# Mutations in a minibinder against a DUF86 domain-containing protein

The target was a DUF86 domain-containing protein from Clostridia.

Target sequence: MIDKDKINSKIIFIKERLSDLSALAKLSEEDFKSDKRNLASSCYWLQTSIEAMIDIVQHIAVKEGLIKFGDITSADFFKVLAEKGIVSEENLIKYIQMIKFCNRIVHIYQEVSEDEVIKIIKNNLNDFEEFLKEIVRHIRNKNDL

Starting binder: SWALMTAPTTAFLRENPAVTRRLLELLLASGDDEDPADPDTPAGRFLREVVRRAEEARRRAQQ

Folding the sequences together gives this model.
Amino acid sequence: MIDKDKINSKIIFIKERLSDLSALAKLSEEDFKSDKRNLASSCYWLQTSIEAMIDIVQHIAVKEGLIKFGDITSADFFKVLAEKGIVSEENLIKYIQMIKFCNRIVHIYQEVSEDEVIKIIKNNLNDFEEFLKEIVRHIRNKNDL
Amino acid sequence: SWALMTAPTTAFLRENPAVTRRLLELLLASGDDEDPADPDTPAGRFLREVVRRAEEARRRAQQ
């Protein structure tokens, strides 16, 4: 049985981080780069939002019994949700790239460029919204069954 | 990388399921820390071709 309150708490957390990131996305590149704290904040908020996405996906995959022998990584759990139609295959590509970006922040921070982060916050924050839509739809469908 | 997932690229993938599945195969086979936009990897080369084809398709739709 999935814990809907736990999932909703993480949805709220992600939405709050998206608000924080959107405020930074309104800065010009020059203004963003003028304060090193903008890059650090963006990376931290992106990382923690993606980690919350992973937590939601893992929770659903485990509690709904979708995990197969050999499913180990976060990408495996997202793939399982796509196989069950919970998330779309085109969005799965985005989510796997988000996971890889999060891993780069955690393990190879020096290779994450400021220009890359600026592009992401200006152009790719909707990918979080698409994820949240797919999760909310799934939760609502569980209520209707 | 994630920054390459633009609206034209997303629309192209939606319209081309075989391309989507091939890209997924390559991304899932790549290392966890590997930059998917790295042109020296199979995933990176394929993603850049997808981006190019998606942009070409966008231009034709605007004509």
């Amino acid at each position: 049985m999935i814990d809907k309150d736990k999932i909703n708490s993480k949805i709220i957390f992600i939405k709050e981080r998206l608000s924080d990131l959107s405020a930074l996305a309104k800065l010009s590149e020059e203004d963003f780069k003028s304060d090193k704290r903008n890059l650090a904040s963006s990376c931290y908020w992106l990382q923690t939002s993606i980690e919350a996405m992973i937590d939601i996906v893992q929770h659903i995959a485990v509690k709904e019994g979708l995990i197969k022998f050999g499913d180990i990584t976060s990408a495996d759990f997202f793939k399982v949700l796509a196989e069950k139609g919970i998330v779309s295959e085109e969005n799965l590509i985005k989510y796997i790239q988000m996971i890889k970006f999060c891993n780069r922040i955690v393990h190879i921070y020096q290779e994450v460029s400021e220009d890359e982060v600026i592009k992401i916050i200006k152009n790719n924050l909707n990918d979080f919204e698409e994820f949240l839509k797919e999760i909310v739809r799934h939760i609502r469908n569980k209520n209707d069954l | 990388s994630w920054a390459l997932m633009t609206a034209p690229t997303t629309a192209f993938l939606r319209e081309n399921p075989a391309v989507t599945r091939r890209l997924l195969e390559l991304l899932l086979a790549s290392g966890d820390d590997e930059d998917p936009a790295d042109p020296d990897t199979p995933a990176g080369r394929f993603l850049r071709e997808v981006v190019r084809r998606a942009e070409e398709a966008r231009r034709r739709a605007q004509q």

All structures and binding effects were computed rather than measured, and they may be mistaken.

## Variant 1: E15N

The model suggested that E15N left affinity about where it was. Binder position 15, in helix 1, made no lasting contact with the target as either glutamate or asparagine, which probably explained why its charge mattered little. The starting design remained the running best.

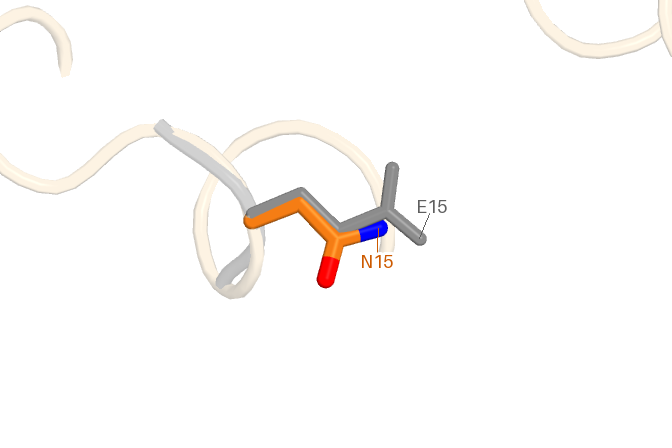
E15N is shown with the old side chain gray and the new one orange; target residues, blue in other close-ups, are too distant to appear. Each close-up shows one of several predicted models, with close polar atoms joined by dashes; the text counts only contacts that most of the models share.

## Variant 2: T10V and A37D

Essentially unaltered binding was computed for T10V with A37D. In binder helix 1, Thr10 had rested against target Lys94, which valine only grazed. Binder loop residue 37, previously without a stable contact, now placed a negative charge near target Glu116. A few contacts shifted elsewhere, with no apparent net cost. Neither mutation was kept.

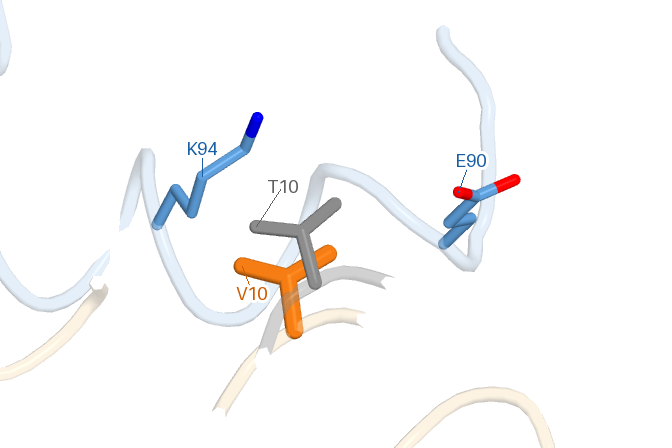
T10V is shown with target Glu90 and Lys94.

## Variant 3: R21K

Our calculations indicated that R21K was roughly neutral toward complex formation. Arg21, in binder helix 2, had formed a salt bridge with target Glu89, and lysine preserved it. Either positive side chain seemed adequate in this background, and the running best did not change.

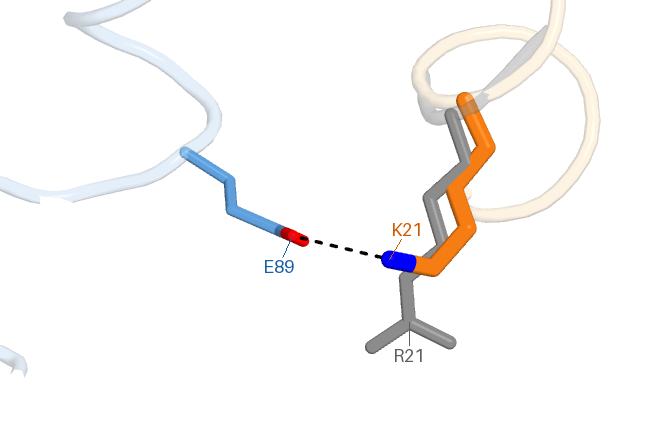
R21K is shown with target Glu89.

## Variant 4: L24Y

As a result of L24Y, predicted affinity decreased. Leucine and tyrosine at this site in binder helix 2 both lay against target Glu89, Leu92 and Ile93, so the contacts alone did not explain the loss. A bulky, rigid ring may have fitted this surface less well. Leucine stayed.

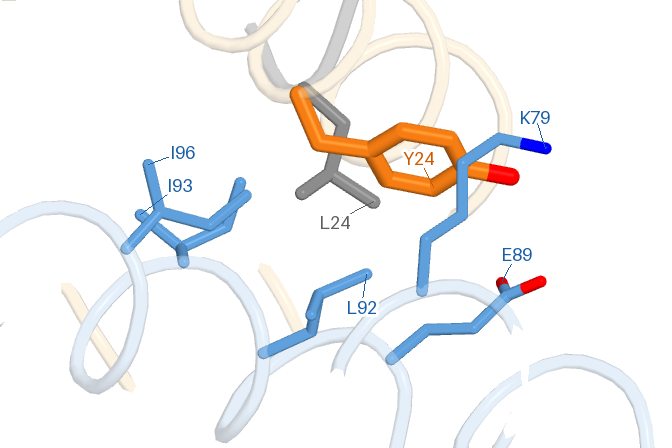
L24Y is shown with target Lys79, Glu89, Leu92, Ile93 and Ile96.

## Variant 5: L28F and D32E

The model suggested that L28F with D32E left affinity higher than before. In binder helix 2, Phe28 retained leucine's contacts with target Lys79 and Ile96 and also reached Ala75. In the following loop, binder Glu32 kept the backbone hydrogen bond to target Asn103 and added contact with Thr73. Both larger side chains reached more of the target, though this comparison could not divide the credit. The double mutant became the running best.

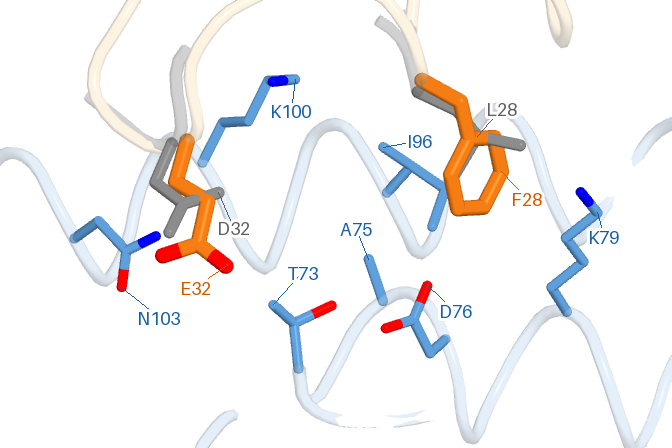
L28F and D32E are shown with target Thr73, Ala75, Asp76, Lys79, Ile96, Lys100 and Asn103.

## Variant 6: M5I

Binding was computed to be about the same with M5I. Met5, in the binder's opening loop, had touched target Ile93, Lys94 and Gln97. Isoleucine kept only Lys94, along with the backbone hydrogen bond to target Asn124. Some other contacts disappeared, while binder Leu27 gained one with target Ile96, perhaps in compensation. The mutation was not adopted.

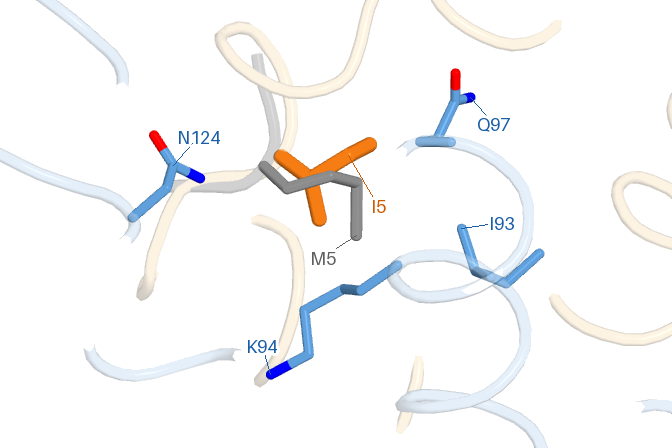
M5I is shown with target Ile93, Lys94, Gln97 and Asn124.

## Variant 7: R14G and E32D

Our calculations indicated that R14G with E32D disfavored complex formation. Arg14, in binder helix 1, had lain against target Glu90 and formed a salt bridge with it. Glycine gave up the bridge and most of that contact, and it tends to destabilize helices. Binder Asp32 no longer reached target Thr73, and binder Asp33 lost target His107. This pair alone could not show which mutation was costly, and both were discarded.

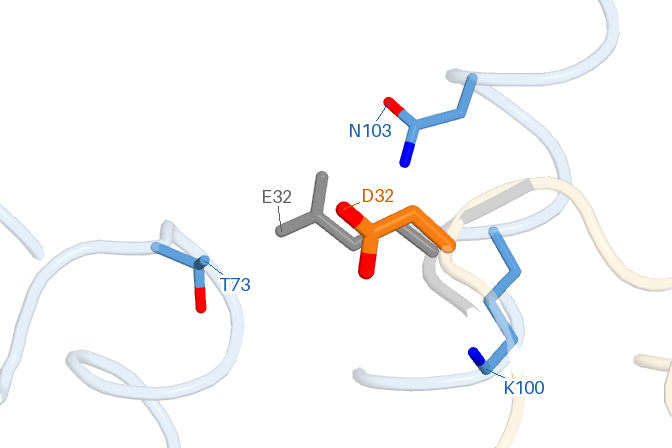
E32D is shown with target Thr73, Lys100 and Asn103.

## Variant 8: T10Q

With T10Q, predicted affinity fell. Binder residue 10 traded close packing against target Lys94 for a hydrogen bond to it. Meanwhile, binder Arg21 lost its salt bridge to target Glu89, and binder Trp2 its backbone hydrogen bond to target Gln97. A new hydrogen bond must compete with water, and this one may not have repaid the rearrangement. Threonine was retained.

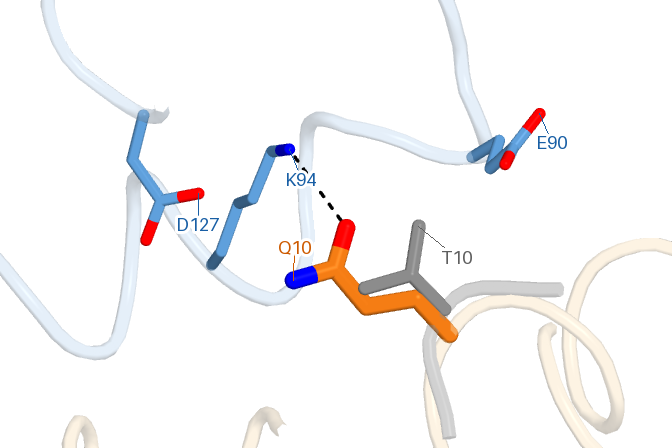
T10Q is shown with target Glu90, Lys94 and Asp127.

## Variant 9: E32D

The model suggested that E32D alone left affinity much as it was. The shorter binder side chain lost target Thr73, while the backbone hydrogen bond to target Asn103 survived. The running best kept Glu32.

This single mutation helped interpret two earlier pairs. Since the choice of acid at position 32 mattered little, L28F probably supplied the gain in variant 5, and R14G probably caused the loss in variant 7.

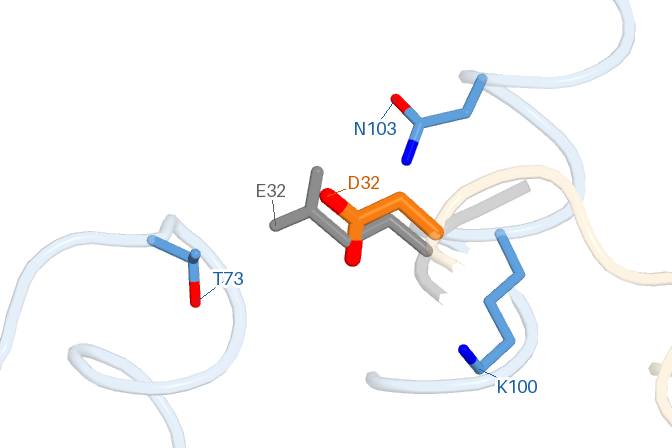
E32D is shown with target Thr73, Lys100 and Asn103.

## Variant 10: L13G and R21H

Far weaker binding was computed for L13G with R21H. Leu13, in binder helix 1, had covered part of target Ile93, and binder Arg21 had paired with target Glu89. The variant could not be placed reliably on the target, so its contacts were unknown. Glycine plausibly removed hydrophobic support and loosened the helix, while histidine, usually uncharged, would be a poor salt-bridge partner. Their effects could not be separated, and neither was carried forward.

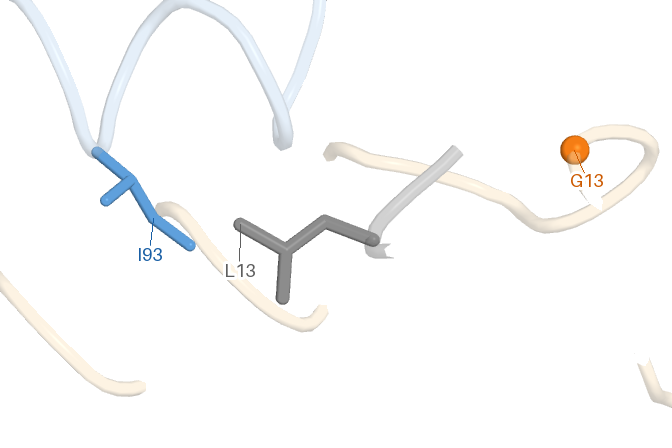
L13G is shown with target Ile93, with the variant laid onto the earlier design's pose.

## Variant 11: M5Y

Our calculations indicated that M5Y made complex formation less favorable. Binder Tyr5 kept all of methionine's partners and added a hydrogen bond to target Gln97. However, binder Trp2, Thr10 and Glu32 each lost an interaction. The same losses had accompanied the neutral M5I, so they did not explain the result; the ring may simply have been harder to accommodate. Methionine stayed.

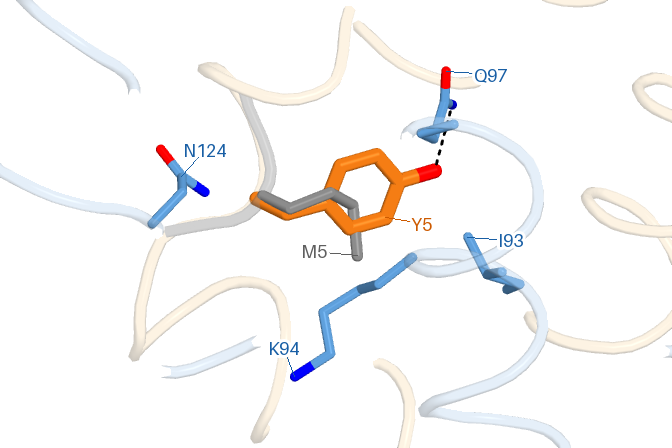
M5Y is shown with target Ile93, Lys94, Gln97 and Asn124.

## Variant 12: L24F

As a result of L24F, predicted affinity dropped sharply. Binder Phe24 still met target Leu92 and Ile93 but exchanged Glu89 for Lys79. Binder Leu27 gained target Gln97, whereas binder Thr10, Leu13 and Thr20 lost target Lys94, Ile93 and Glu89, respectively. Together with L24Y, this suggested that aromatic bulk here disturbed the fit, with or without a hydroxyl group. The mutation was dropped.

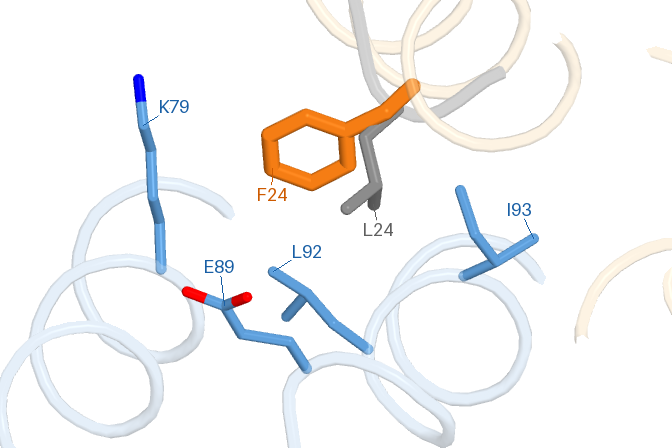
L24F is shown with target Lys79, Glu89, Leu92 and Ile93.

## Variant 13: S30M

The model suggested that S30M raised affinity. Ser30, in the binder loop after helix 2, had hydrogen-bonded to target Lys100, and methionine lay against that residue instead. Lysine carries its charge on a long hydrocarbon stem, so a flexible nonpolar partner may have served better than a small polar one. Although binder Thr10 and Glu32 lost contact with target Lys94 and Thr73, respectively, this variant became the running best.

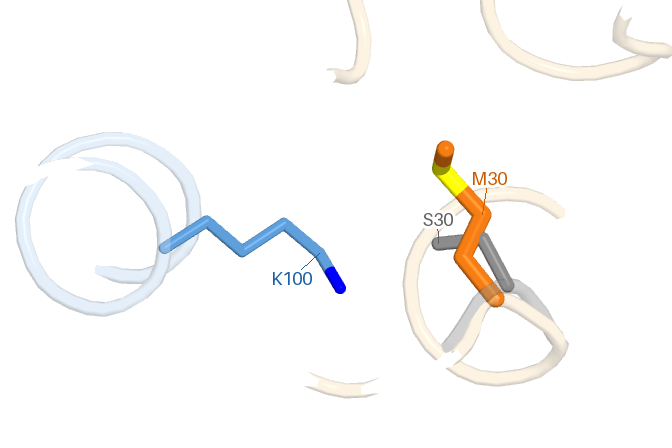
S30M is shown with target Lys100.

## Variant 14: L27T and F28A

Much weaker binding was computed for L27T with F28A. In binder helix 2, Leu27 had pressed against target Ile93, and Phe28 against target Ala75, Lys79 and Ile96. Threonine only brushed Ile93 and Ile96, and alanine scarcely reached Lys79. Binder Leu13 and Thr20 also lost target Ile93. Reduced hydrophobic burial was the likely cause, though each mutation's share was unknown. Both were rejected.

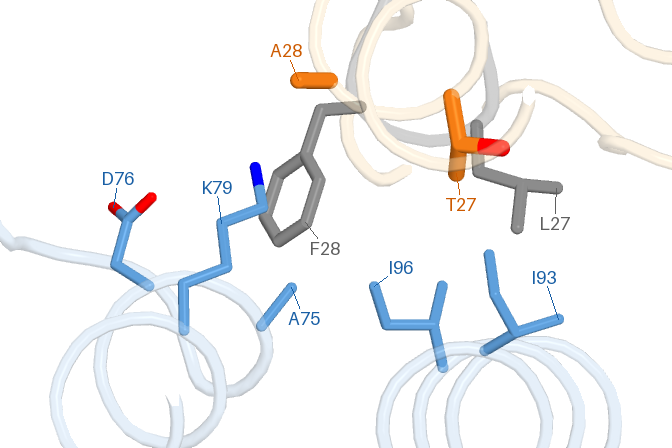
L27T and F28A are shown with target Ala75, Asp76, Lys79, Ile93 and Ile96.

## Variant 15: A37Q

Our calculations indicated that A37Q favored complex formation. Binder loop residue Ala37 had lacked a stable partner, whereas glutamine hydrogen-bonded to target Gln97. Binder Trp2 lost its backbone hydrogen bond to that same residue. A long, neutral amide may have suited the site better than the aspartate of variant 2, which sat near a like charge. A37Q joined the running best.

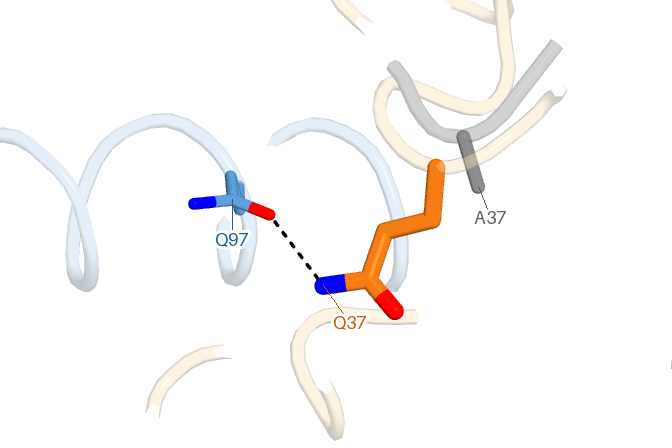
A37Q is shown with target Gln97.

## Variant 16: R21K

With R21K in this background, predicted affinity decreased. Binder Lys21 formed a salt bridge with target Glu89, just as arginine had, so the contacts offered no explanation. The same mutation had been neutral in variant 3, a reminder that tolerance in one design need not carry over to another. Arginine was kept.

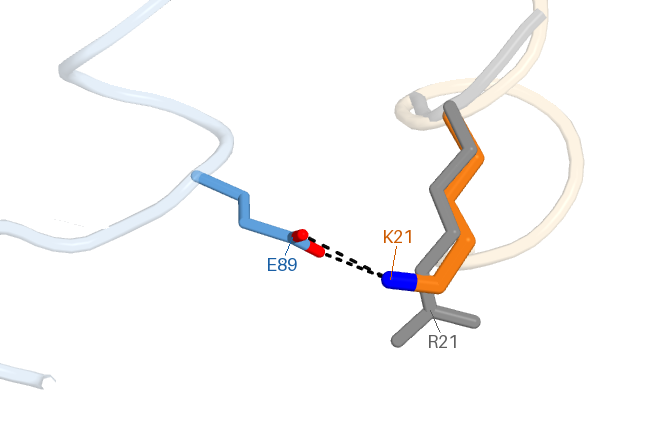
R21K is shown with target Glu89.

## The final design: L28F, S30M, D32E and A37Q

The overall best was variant 15, which carried these four mutations. It was predicted to bind far better than the starting design, with a confidently modelled interface.

Final binder: SWALMTAPTTAFLRENPAVTRRLLELLFAMGEDEDPQDPDTPAGRFLREVVRRAEEARRRAQQ

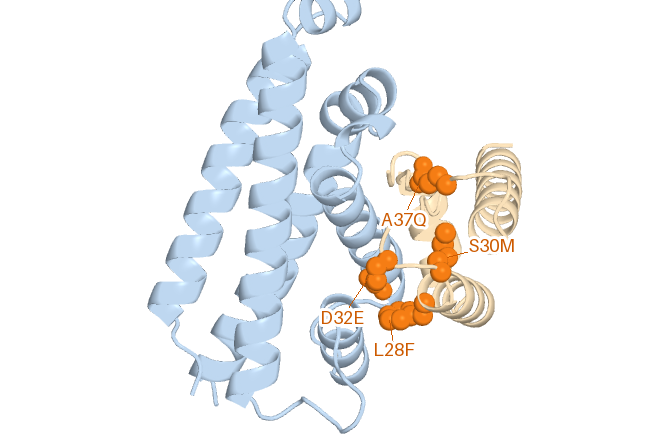
The final complex is shown with the target pale blue, the binder pale orange and the side chains that differ from the start as orange spheres.

## What the predictions favored

The predictions favored hydrophobic coverage of the target helix around Leu92, Ile93 and Ile96, supplied by binder Leu13, Leu23, Leu24, Leu27 and Phe28. The preferred size depended on position: an aromatic ring appeared to help at 28, where it reached target Ala75, while leucine outperformed both rings tried at 24. Binder Trp2 sat among target Ile50, Met98, Phe101, Ile120 and Phe128 and looked like another anchor, although it was never mutated.

Around this core, the favored binder had arginines at 14 and 21 facing target Glu90 and Glu89, methionine at 30 against target Lys100, and glutamine at 37 bonding to target Gln97. Binder position 32 accepted either acid, position 15 glutamate or asparagine, and position 5 methionine or isoleucine.

The predictions argued against aromatic residues at binder position 24, tyrosine at 5, glutamine at 10 and, in the final background, lysine at 21. They also disfavored every pair of mutations that put glycine in helix 1 or shrank the hydrophobic residues of helix 2. An added hydrogen bond was no guarantee of better predicted binding, since one accompanied a gain at position 37 but losses at 5 and 10.